# Shaping a nanobody against an anti-sigma factor antagonist

The target is an anti-sigma factor antagonist from Actinospicaceae.

Target sequence: MDRLAVAVAPDGPGRFVVTLAGELDLAAADGFWAELEPLIEPAGMVVLDGTELSFLDSSGLRVLLLANARAKEVGAKLRLVAPHRAVRRTLELTGADDLVTTCATVDEALVED

Starting nanobody, numbered sequentially along the chain: QVQLQESGGGLVQPGGSLRLSCAASGFTFSKYFMSWVRQAPGEGREWVSYIGLSGDRAYYARSVKGRFTIARDNVKNTLYLLMDSLKSDDTAVYYCARNLYIINGESGEEHWGQGTQVTVSS

Structure prediction before any mutation:
């Protein structure tokens, strides 16, 4: 399974919900980063809705960490919704859940600080 | 060849309802997010809603949330938009769209239908 479905929904200036389904792995990582990077705008927000994301490996994790670092660099926020147990386990085992802000729902993720 | 054919548009009074349909062919429908996008006269295209692969999760623009319902039937390869409590601001051409995907590190392109006109007028 080497297909990652992606949908992008604007939610105001510089604010986007990016919805993922399937597997974020080596086969998808570079293509996903190419789509995601331009959405990370100064003082903006990107919510990654991984509700239907069923698998995350080290390549996919690297993209999430790159996006988080880019957001920090430009003063944007990056937030992740990833309830699938395999994905949450990967985030926890690597400590990435302490680095990337995770939320239970998209609505929660869209709330300003 | 990817084909998306919208239908169900028409003229309706404010407060009325319409159901749009989009027949999809030429691809594995259940493997893609599907969207409705609209374009009012003289304006850019505005995203309305998209729906996850199984149909269990849906996402809506703030301007339509609570009034519109997106649905999909993966057996019939059909996308729907149920529009309730229609307002004059909802007047637009409504397009069915297949969202992008990533295969082997490359993004596939979005595909769009021809659109169906919805007009809300007293």
């Amino acid at each position: 399974m080497d297909r990652l479905a992606v949908a992008v929904a604007p939610d105001g200036p510089g604010r986007f919900v990016v919805t993922l389904a399937g597997e974020l792995d080596l086969a998808a990582a570079d293509g996903f980063w190419a789509e995601l990077e331009p959405l990370i705008e100064p003082a903006g927000m990107v919510v990654l809705d991984g509700t239907e994301l069923s698998f995350l490996d080290s390549s996919g994790l690297r993209v999430l960490l790159l996006a988080n670092a880019r957001a920090k660099e430009v003063g944007a926020k990056l937030r992740l919704v990833a309830p699938h147990r395999a994905v949450r386990r990967t985030l926890e085992l690597t400590g990435a859940d302490d680095l990337v802000t995770t939320c239970a729902t998209v609505d929660e993720a869209l709330v300003e600080d | 060849q990817v084909q998306l054919q919208e239908s169900g548009g028409g003229l309706v009074q404010p407060g009325g309802s319409l159901r749009l349909s989009c027949a999809a062919s030429g691809f594995t429908f259940s493997k893609y997010f599907m969207s409705w996008v609209r374009q009012a006269p003289g304006e850019g295209r505005e995203w309305v809603s998209y729906i996850g692969l199984s149909g269990d999760r849906a996402y809506y623009a703030r301007s339509v949330k609570g009034r519109f319902t997106i649905a999909r039937d993966n057996v019939k390869n059909t996308l729907y938009l149920l529009m309730d409590s229609l307002k004059s601001d909802d007047t637009a051409v409504y397009y069915c769209a297949r969202n992008l995907y990533i295969i082997n590190g490359e993004s596939g392109e979005e595909h769009w239908g021809q659109g169906t006109q919805v007009t809300v007028s007293s």

All structures and effects described here come from computation, and none has been measured.

## The CDR loops and the target's strands

The first variant makes the change S54R in the binder's CDR2, and predicted binding holds steady against the starting design. The serine only grazes target E52, and the arginine finds no lasting partner, while binder D56 ends up near the like charge of E52. Placing opposite charges in the same neighborhood does not ensure a salt bridge. The change is not kept.

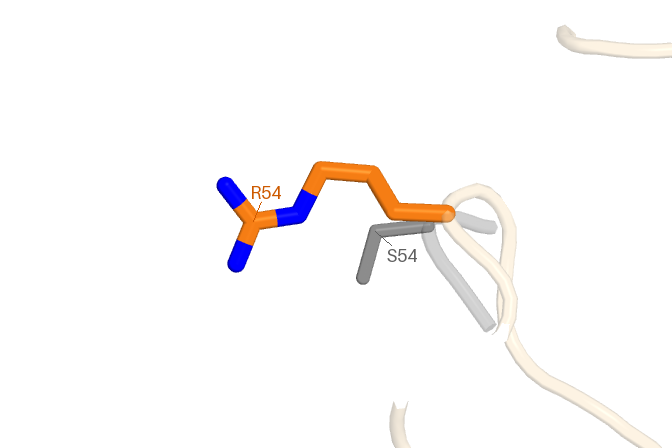
S54R, with the old side chain gray and the new one orange; target residues, blue in close-ups, are too distant to appear here. In every panel, a dashed line is a polar contact in that particular model; a bond that most other predictions lack is treated as absent in the text.

I'd call N99W, in CDR3, a heavy loser for predicted binding. The asparagine rests against target A7, whereas the tryptophan variant has no reliable bound arrangement. There is probably too little room against this strand for a large ring.

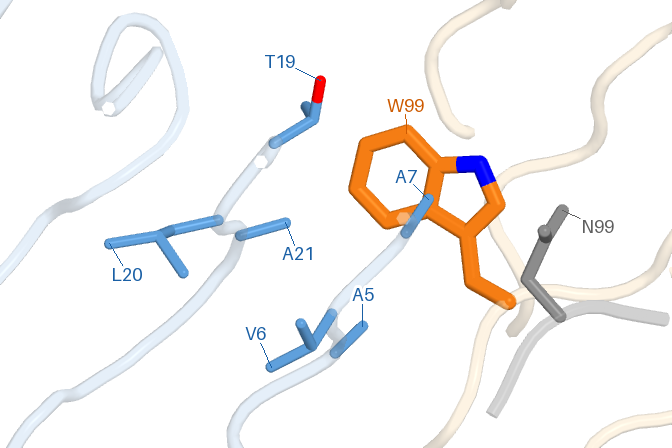
N99W beside target A5 to A7 and T19 to A21.

For the variant pairing F33A with I103H, predicted binding deteriorates sharply. Binder F33, in CDR1, lies across target A5, V6, A7, T19, L20 and A21, while I103, in CDR3, only brushes target D2 and R3. The variant cannot be placed with confidence. Loss of the ring is the likelier cause, though the pair does not isolate it.

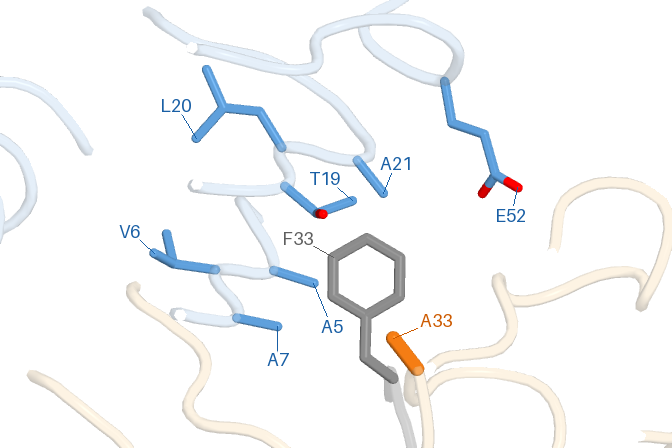
F33A over target A5 to A7, T19 to A21 and E52.

The computed outcome of L53V with I102S is a large loss of binding. Binder L53, in CDR2, touches target A21. Binder I102, in CDR3, makes a backbone hydrogen bond with target L4 and nestles among L4, V6, A28, G31 and F32. No convincing complex remains. Serine seems ill suited to that greasy space between strand and helix, but the shorter valine may also contribute.

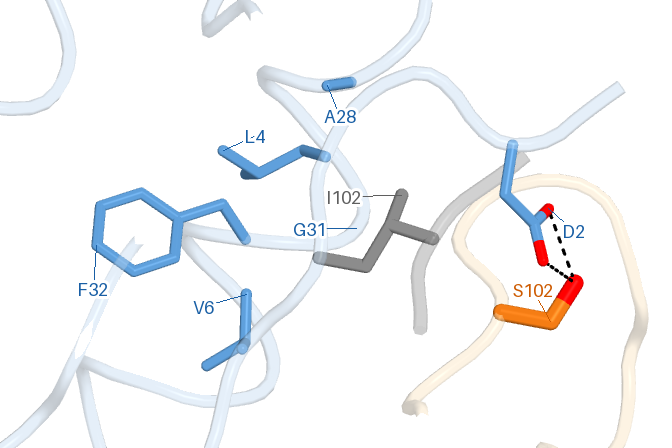
I102S among target L4, V6, A28, G31 and F32.

Following Y32I and F33G in CDR1, modelled binding is greatly reduced. Binder Y32 makes only glancing contact with target R3, whereas glycine at 33 removes the whole ring that covered the target's strands. Again the binder's placement is uncertain, and suspicion falls on position 33 without proof.

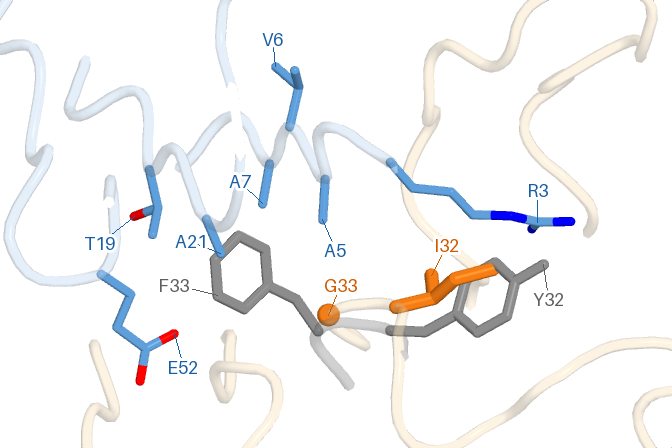
Y32I and F33G near target R3, A5 to A7, T19 and A21.

With G52S in CDR2, predicted binding stays level. Glycine and serine both merely skim target E52, and a new hydrogen bond from binder R57 to target T51 brings no evident benefit. The starting sequence remains the best design so far.

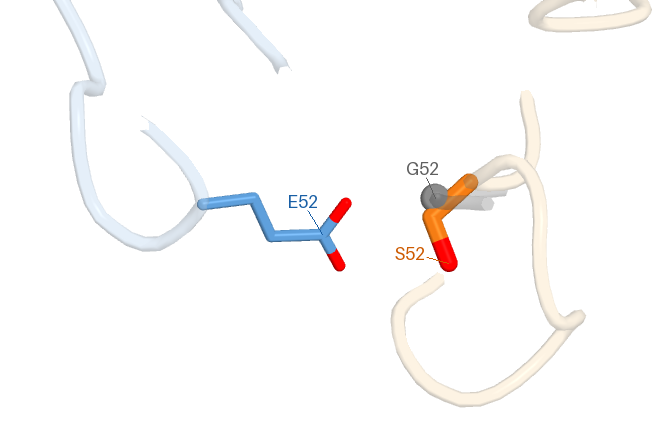
G52S next to target E52.

I'd expect Y101W, in CDR3, to be a loser for binding. The tyrosine lightly touches target R3, L4 and A5, and with tryptophan the complex is no longer dependably modelled. Such faint contacts do not explain the loss, although the larger ring might disturb the loop.

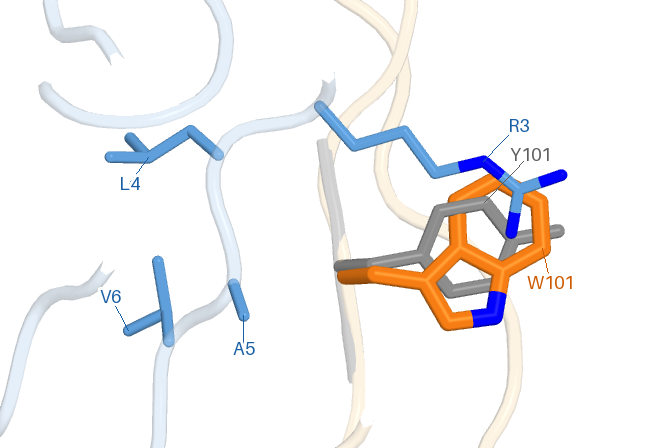
Y101W alongside target R3 to V6.

## The strand face and the helix edge

For the variant combining Y50L in CDR2 with N104D in CDR3, predicted binding improves greatly. Binder Y50 lies against target A7, A9 and T19 and hydrogen bonds to T19, while leucine keeps only the A7 contact. Binder N104 grazes target D2 and A27, and aspartate grazes only A27.

The contacts do not account for the gain, and neither change can take the credit alone. Evidently a design can give up a hydrogen bond and still fare better. Both changes are carried forward in the best design so far.

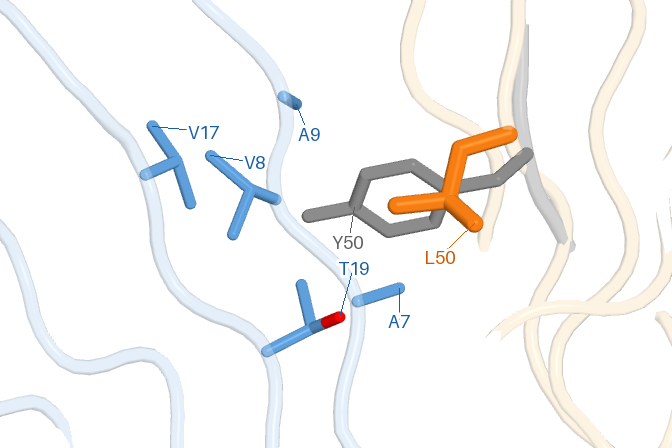
Y50L facing target A7 to A9, V17 and T19.

The predicted outcome of D104I is a large loss of binding. Isoleucine settles against target A27, and binder Y101 and I103 gain packing on target A5 and R3 respectively. However, the backbone hydrogen bond from binder G105 to target A27 disappears, as do binder Y32's hydrogen bond to target R3 and binder I102's packing on target L4. A hydrophobic residue here may pull CDR3 out of position, so D104 stays.

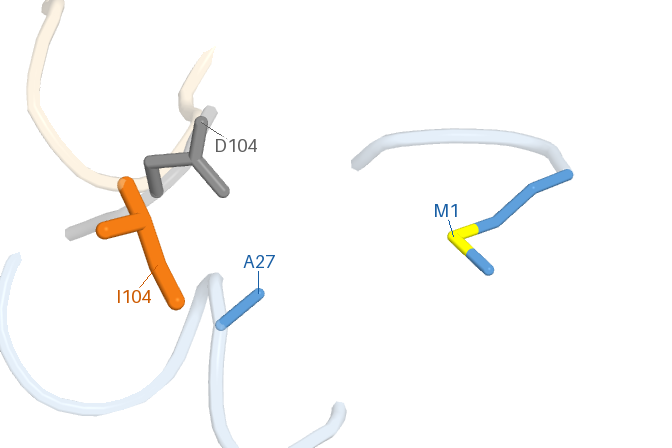
D104I near target M1 and A27.

## The target's N-terminus and the acidic patch

Following Y32E and Y59A, computed binding is much reduced. Binder Y32 hydrogen bonds to target R3, and Y59, in CDR2, covers target A9, V17 and T19 while hydrogen bonding to D49. Without these tyrosines, no trustworthy complex emerges. Glutamate could in principle pair with the arginine, but alanine offers little to replace a ring and its hydroxyl.

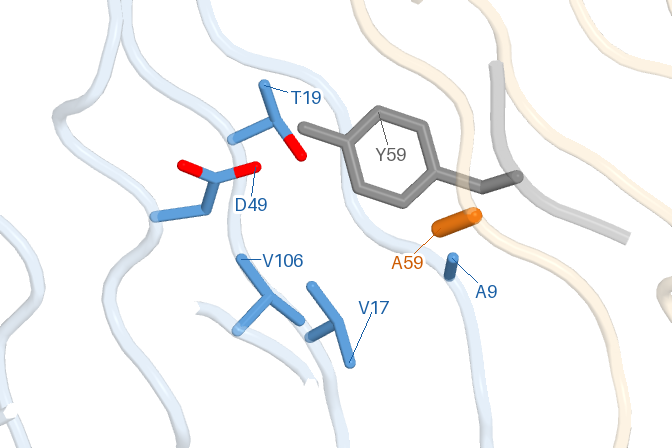
Y59A opposite target A9, V17, T19, D49 and V106.

With K31D in CDR1, predicted binding holds steady against the best design so far. The lysine hardly reaches target A5. The aspartate rests on target M1, while binder I102 loses its packing on target V6. This position seems to tolerate either charge, and the change is not kept.

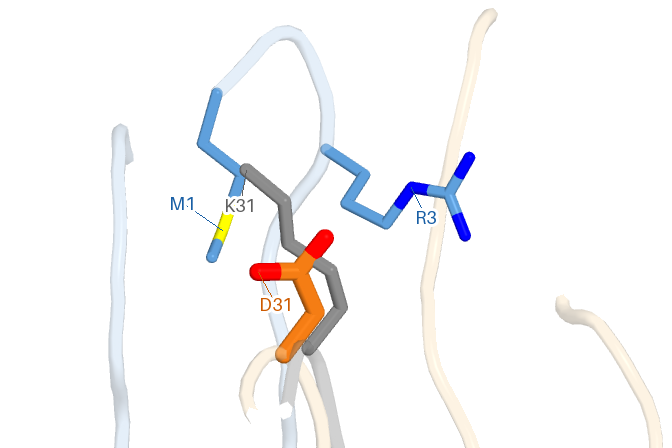
K31D beside target M1 and R3.

I'd call R57Y with S107Y a major loser for modelled binding. In CDR2, R57 forms a salt bridge with target D49. Tyrosine gives that up, touching target T51 and E52 and hydrogen bonding to E52. In CDR3, position 107 trades a hydrogen bond to target E35 for one to the backbone of target G31, and packs against both residues.

Binder Y59 and I103 also gain contacts, but I102 loses its packing on target L4 and V6. The additions apparently cannot repay the lost salt bridge and hydrophobic fit.

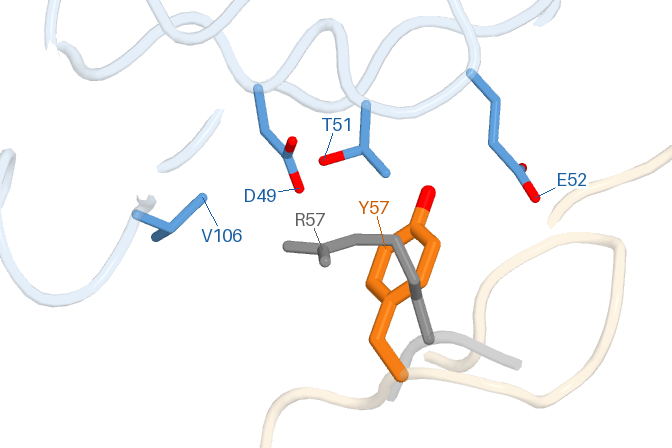
R57Y near target D49, T51, E52 and V106.

For the G52L variant, binding is predicted to improve. Where glycine scarcely meets target E52, leucine packs against both T19 and E52. Nearby, binder S54 gains backbone and side-chain hydrogen bonds to E52, and binder Y59 reaches target V106. Since serine made no difference in the earlier background, leucine's nonpolar reach probably matters, filling a gap and seating CDR2 more closely. G52L joins the best design so far.

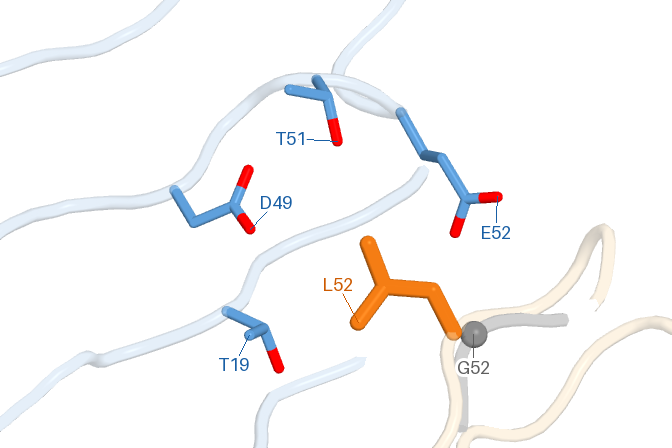
G52L among target T19, D49, T51 and E52.

The expected outcome of L53W with Y59F is a steep loss of binding. Binder L53 now touches target A21 and E52 and makes a backbone hydrogen bond to E52. Binder Y59 lies on target A9, V17, T19 and V106 and hydrogen bonds to D49. The variant has no credible bound position. Tryptophan may crowd the loop, and phenylalanine lacks the bonding hydroxyl, so either could be responsible.

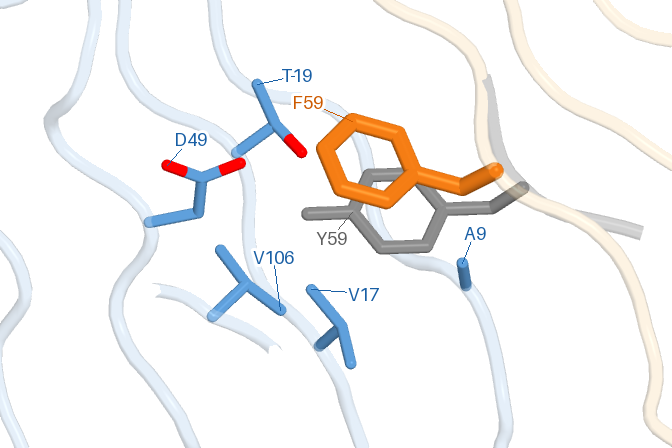
Y59F against target A9, V17, T19, D49 and V106.

## The strand face and its margins

Following F33S, predicted binding is strongly reduced. The ring's broad packing on target A5 to A7 and T19 to A21 shrinks to faint contact with A5 to A7, and binder L53 loses its packing on target E52. This single change isolates position 33 and agrees with the alanine and glycine variants. The target's small alanines likely leave a flat, nonpolar surface that needs a large side chain to cover it.

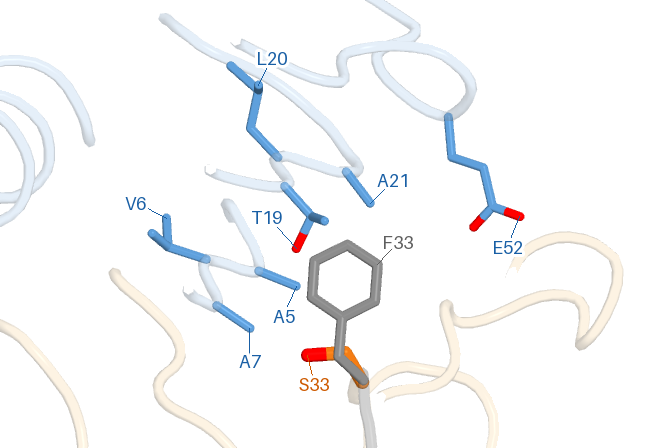
F33S above target A5 to A7, T19 to A21 and E52.

With L50H and I103E together, computed binding is essentially unchanged. Histidine extends leucine's contact with target A7 to V8 and A9 and hydrogen bonds to T19, although binder Y59 loses its packing on T19. Binder I103 touches target M1 and R3, while glutamate keeps only R3 and forms a salt bridge with it. The new polar bonds may only just repay the cost of shedding water. Neither change is kept.

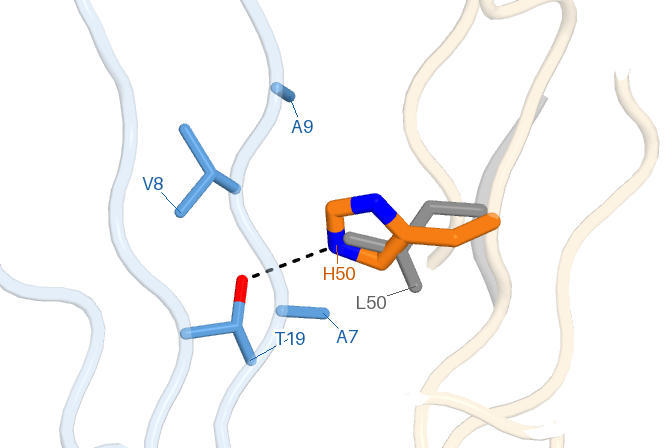
L50H facing target A7, V8, A9 and T19.

I'd call S54K with Y59I a substantial loser for predicted binding. Lysine forfeits serine's hydrogen bonds to target E52 and finds no stable contact. Isoleucine replaces tyrosine's packing and hydrogen bond with a slight touch on target V17, T19 and D49. Binder L53 also lets go of target E52, binder R57 shifts its packing from target V106 to T51, and binder D56 nears the like charge of E52.

CDR2 appears to loosen as a whole, though the two changes cannot be separated. S54R was tolerated earlier, but the serine then had no hydrogen bonds to the target to lose.

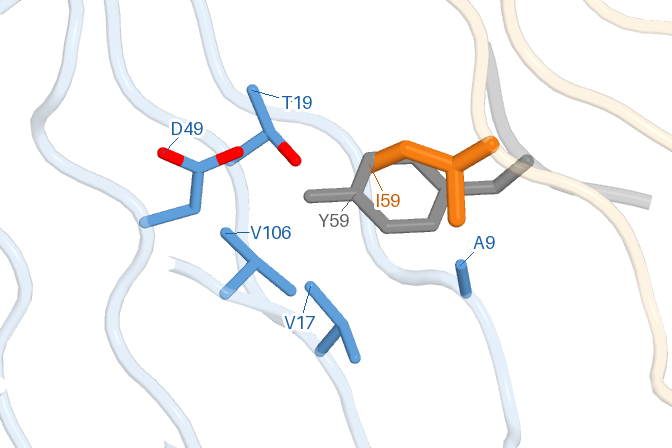
Y59I near target A9, V17, T19, D49 and V106.

## The whole interface

The best design overall carries Y50L, G52L and N104D. It has a confidently modelled interface and is predicted to bind far better than the starting nanobody.

Final sequence: QVQLQESGGGLVQPGGSLRLSCAASGFTFSKYFMSWVRQAPGEGREWVSLILLSGDRAYYARSVKGRFTIARDNVKNTLYLLMDSLKSDDTAVYYCARNLYIIDGESGEEHWGQGTQVTVSS

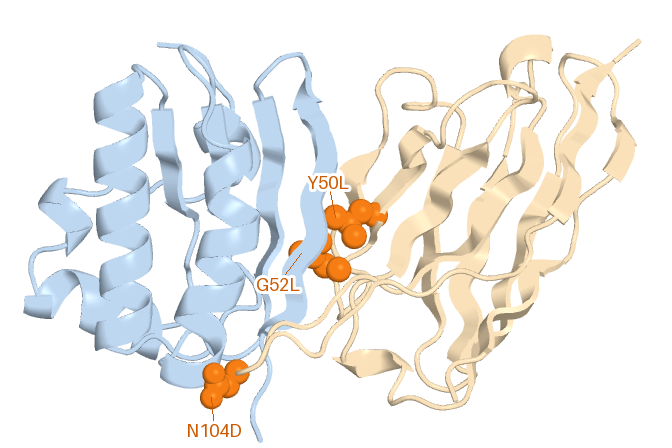
The final complex, with the target pale blue, the binder pale orange and the side chains changed by Y50L, G52L and N104D as orange spheres.

The predictions favor a binder that covers the target's strands with well-fitted nonpolar side chains. Binder position 33 wants a broad ring such as phenylalanine. Isoleucine at 102, between the target's strand and helix, and tyrosine at 59, reaching target D49, also look important, although that evidence comes from paired changes.

Around this core, the predictions favor leucine at binder position 52, with L53 and S54 hydrogen bonding to target E52 and binder R57 pairing with target D49. Leucine at 50 and aspartate at 104 are favored as a pair. Binder position 31 accepts either charge, and H50 with E103 is a tolerated alternative.

The changes they disfavor in the binder are small residues at 33, tryptophan at 99 or 101, and isoleucine at 104. They also warn against adding contacts at the expense of the packing of I102 or the polar bonds between CDR2 and the target's acidic patch.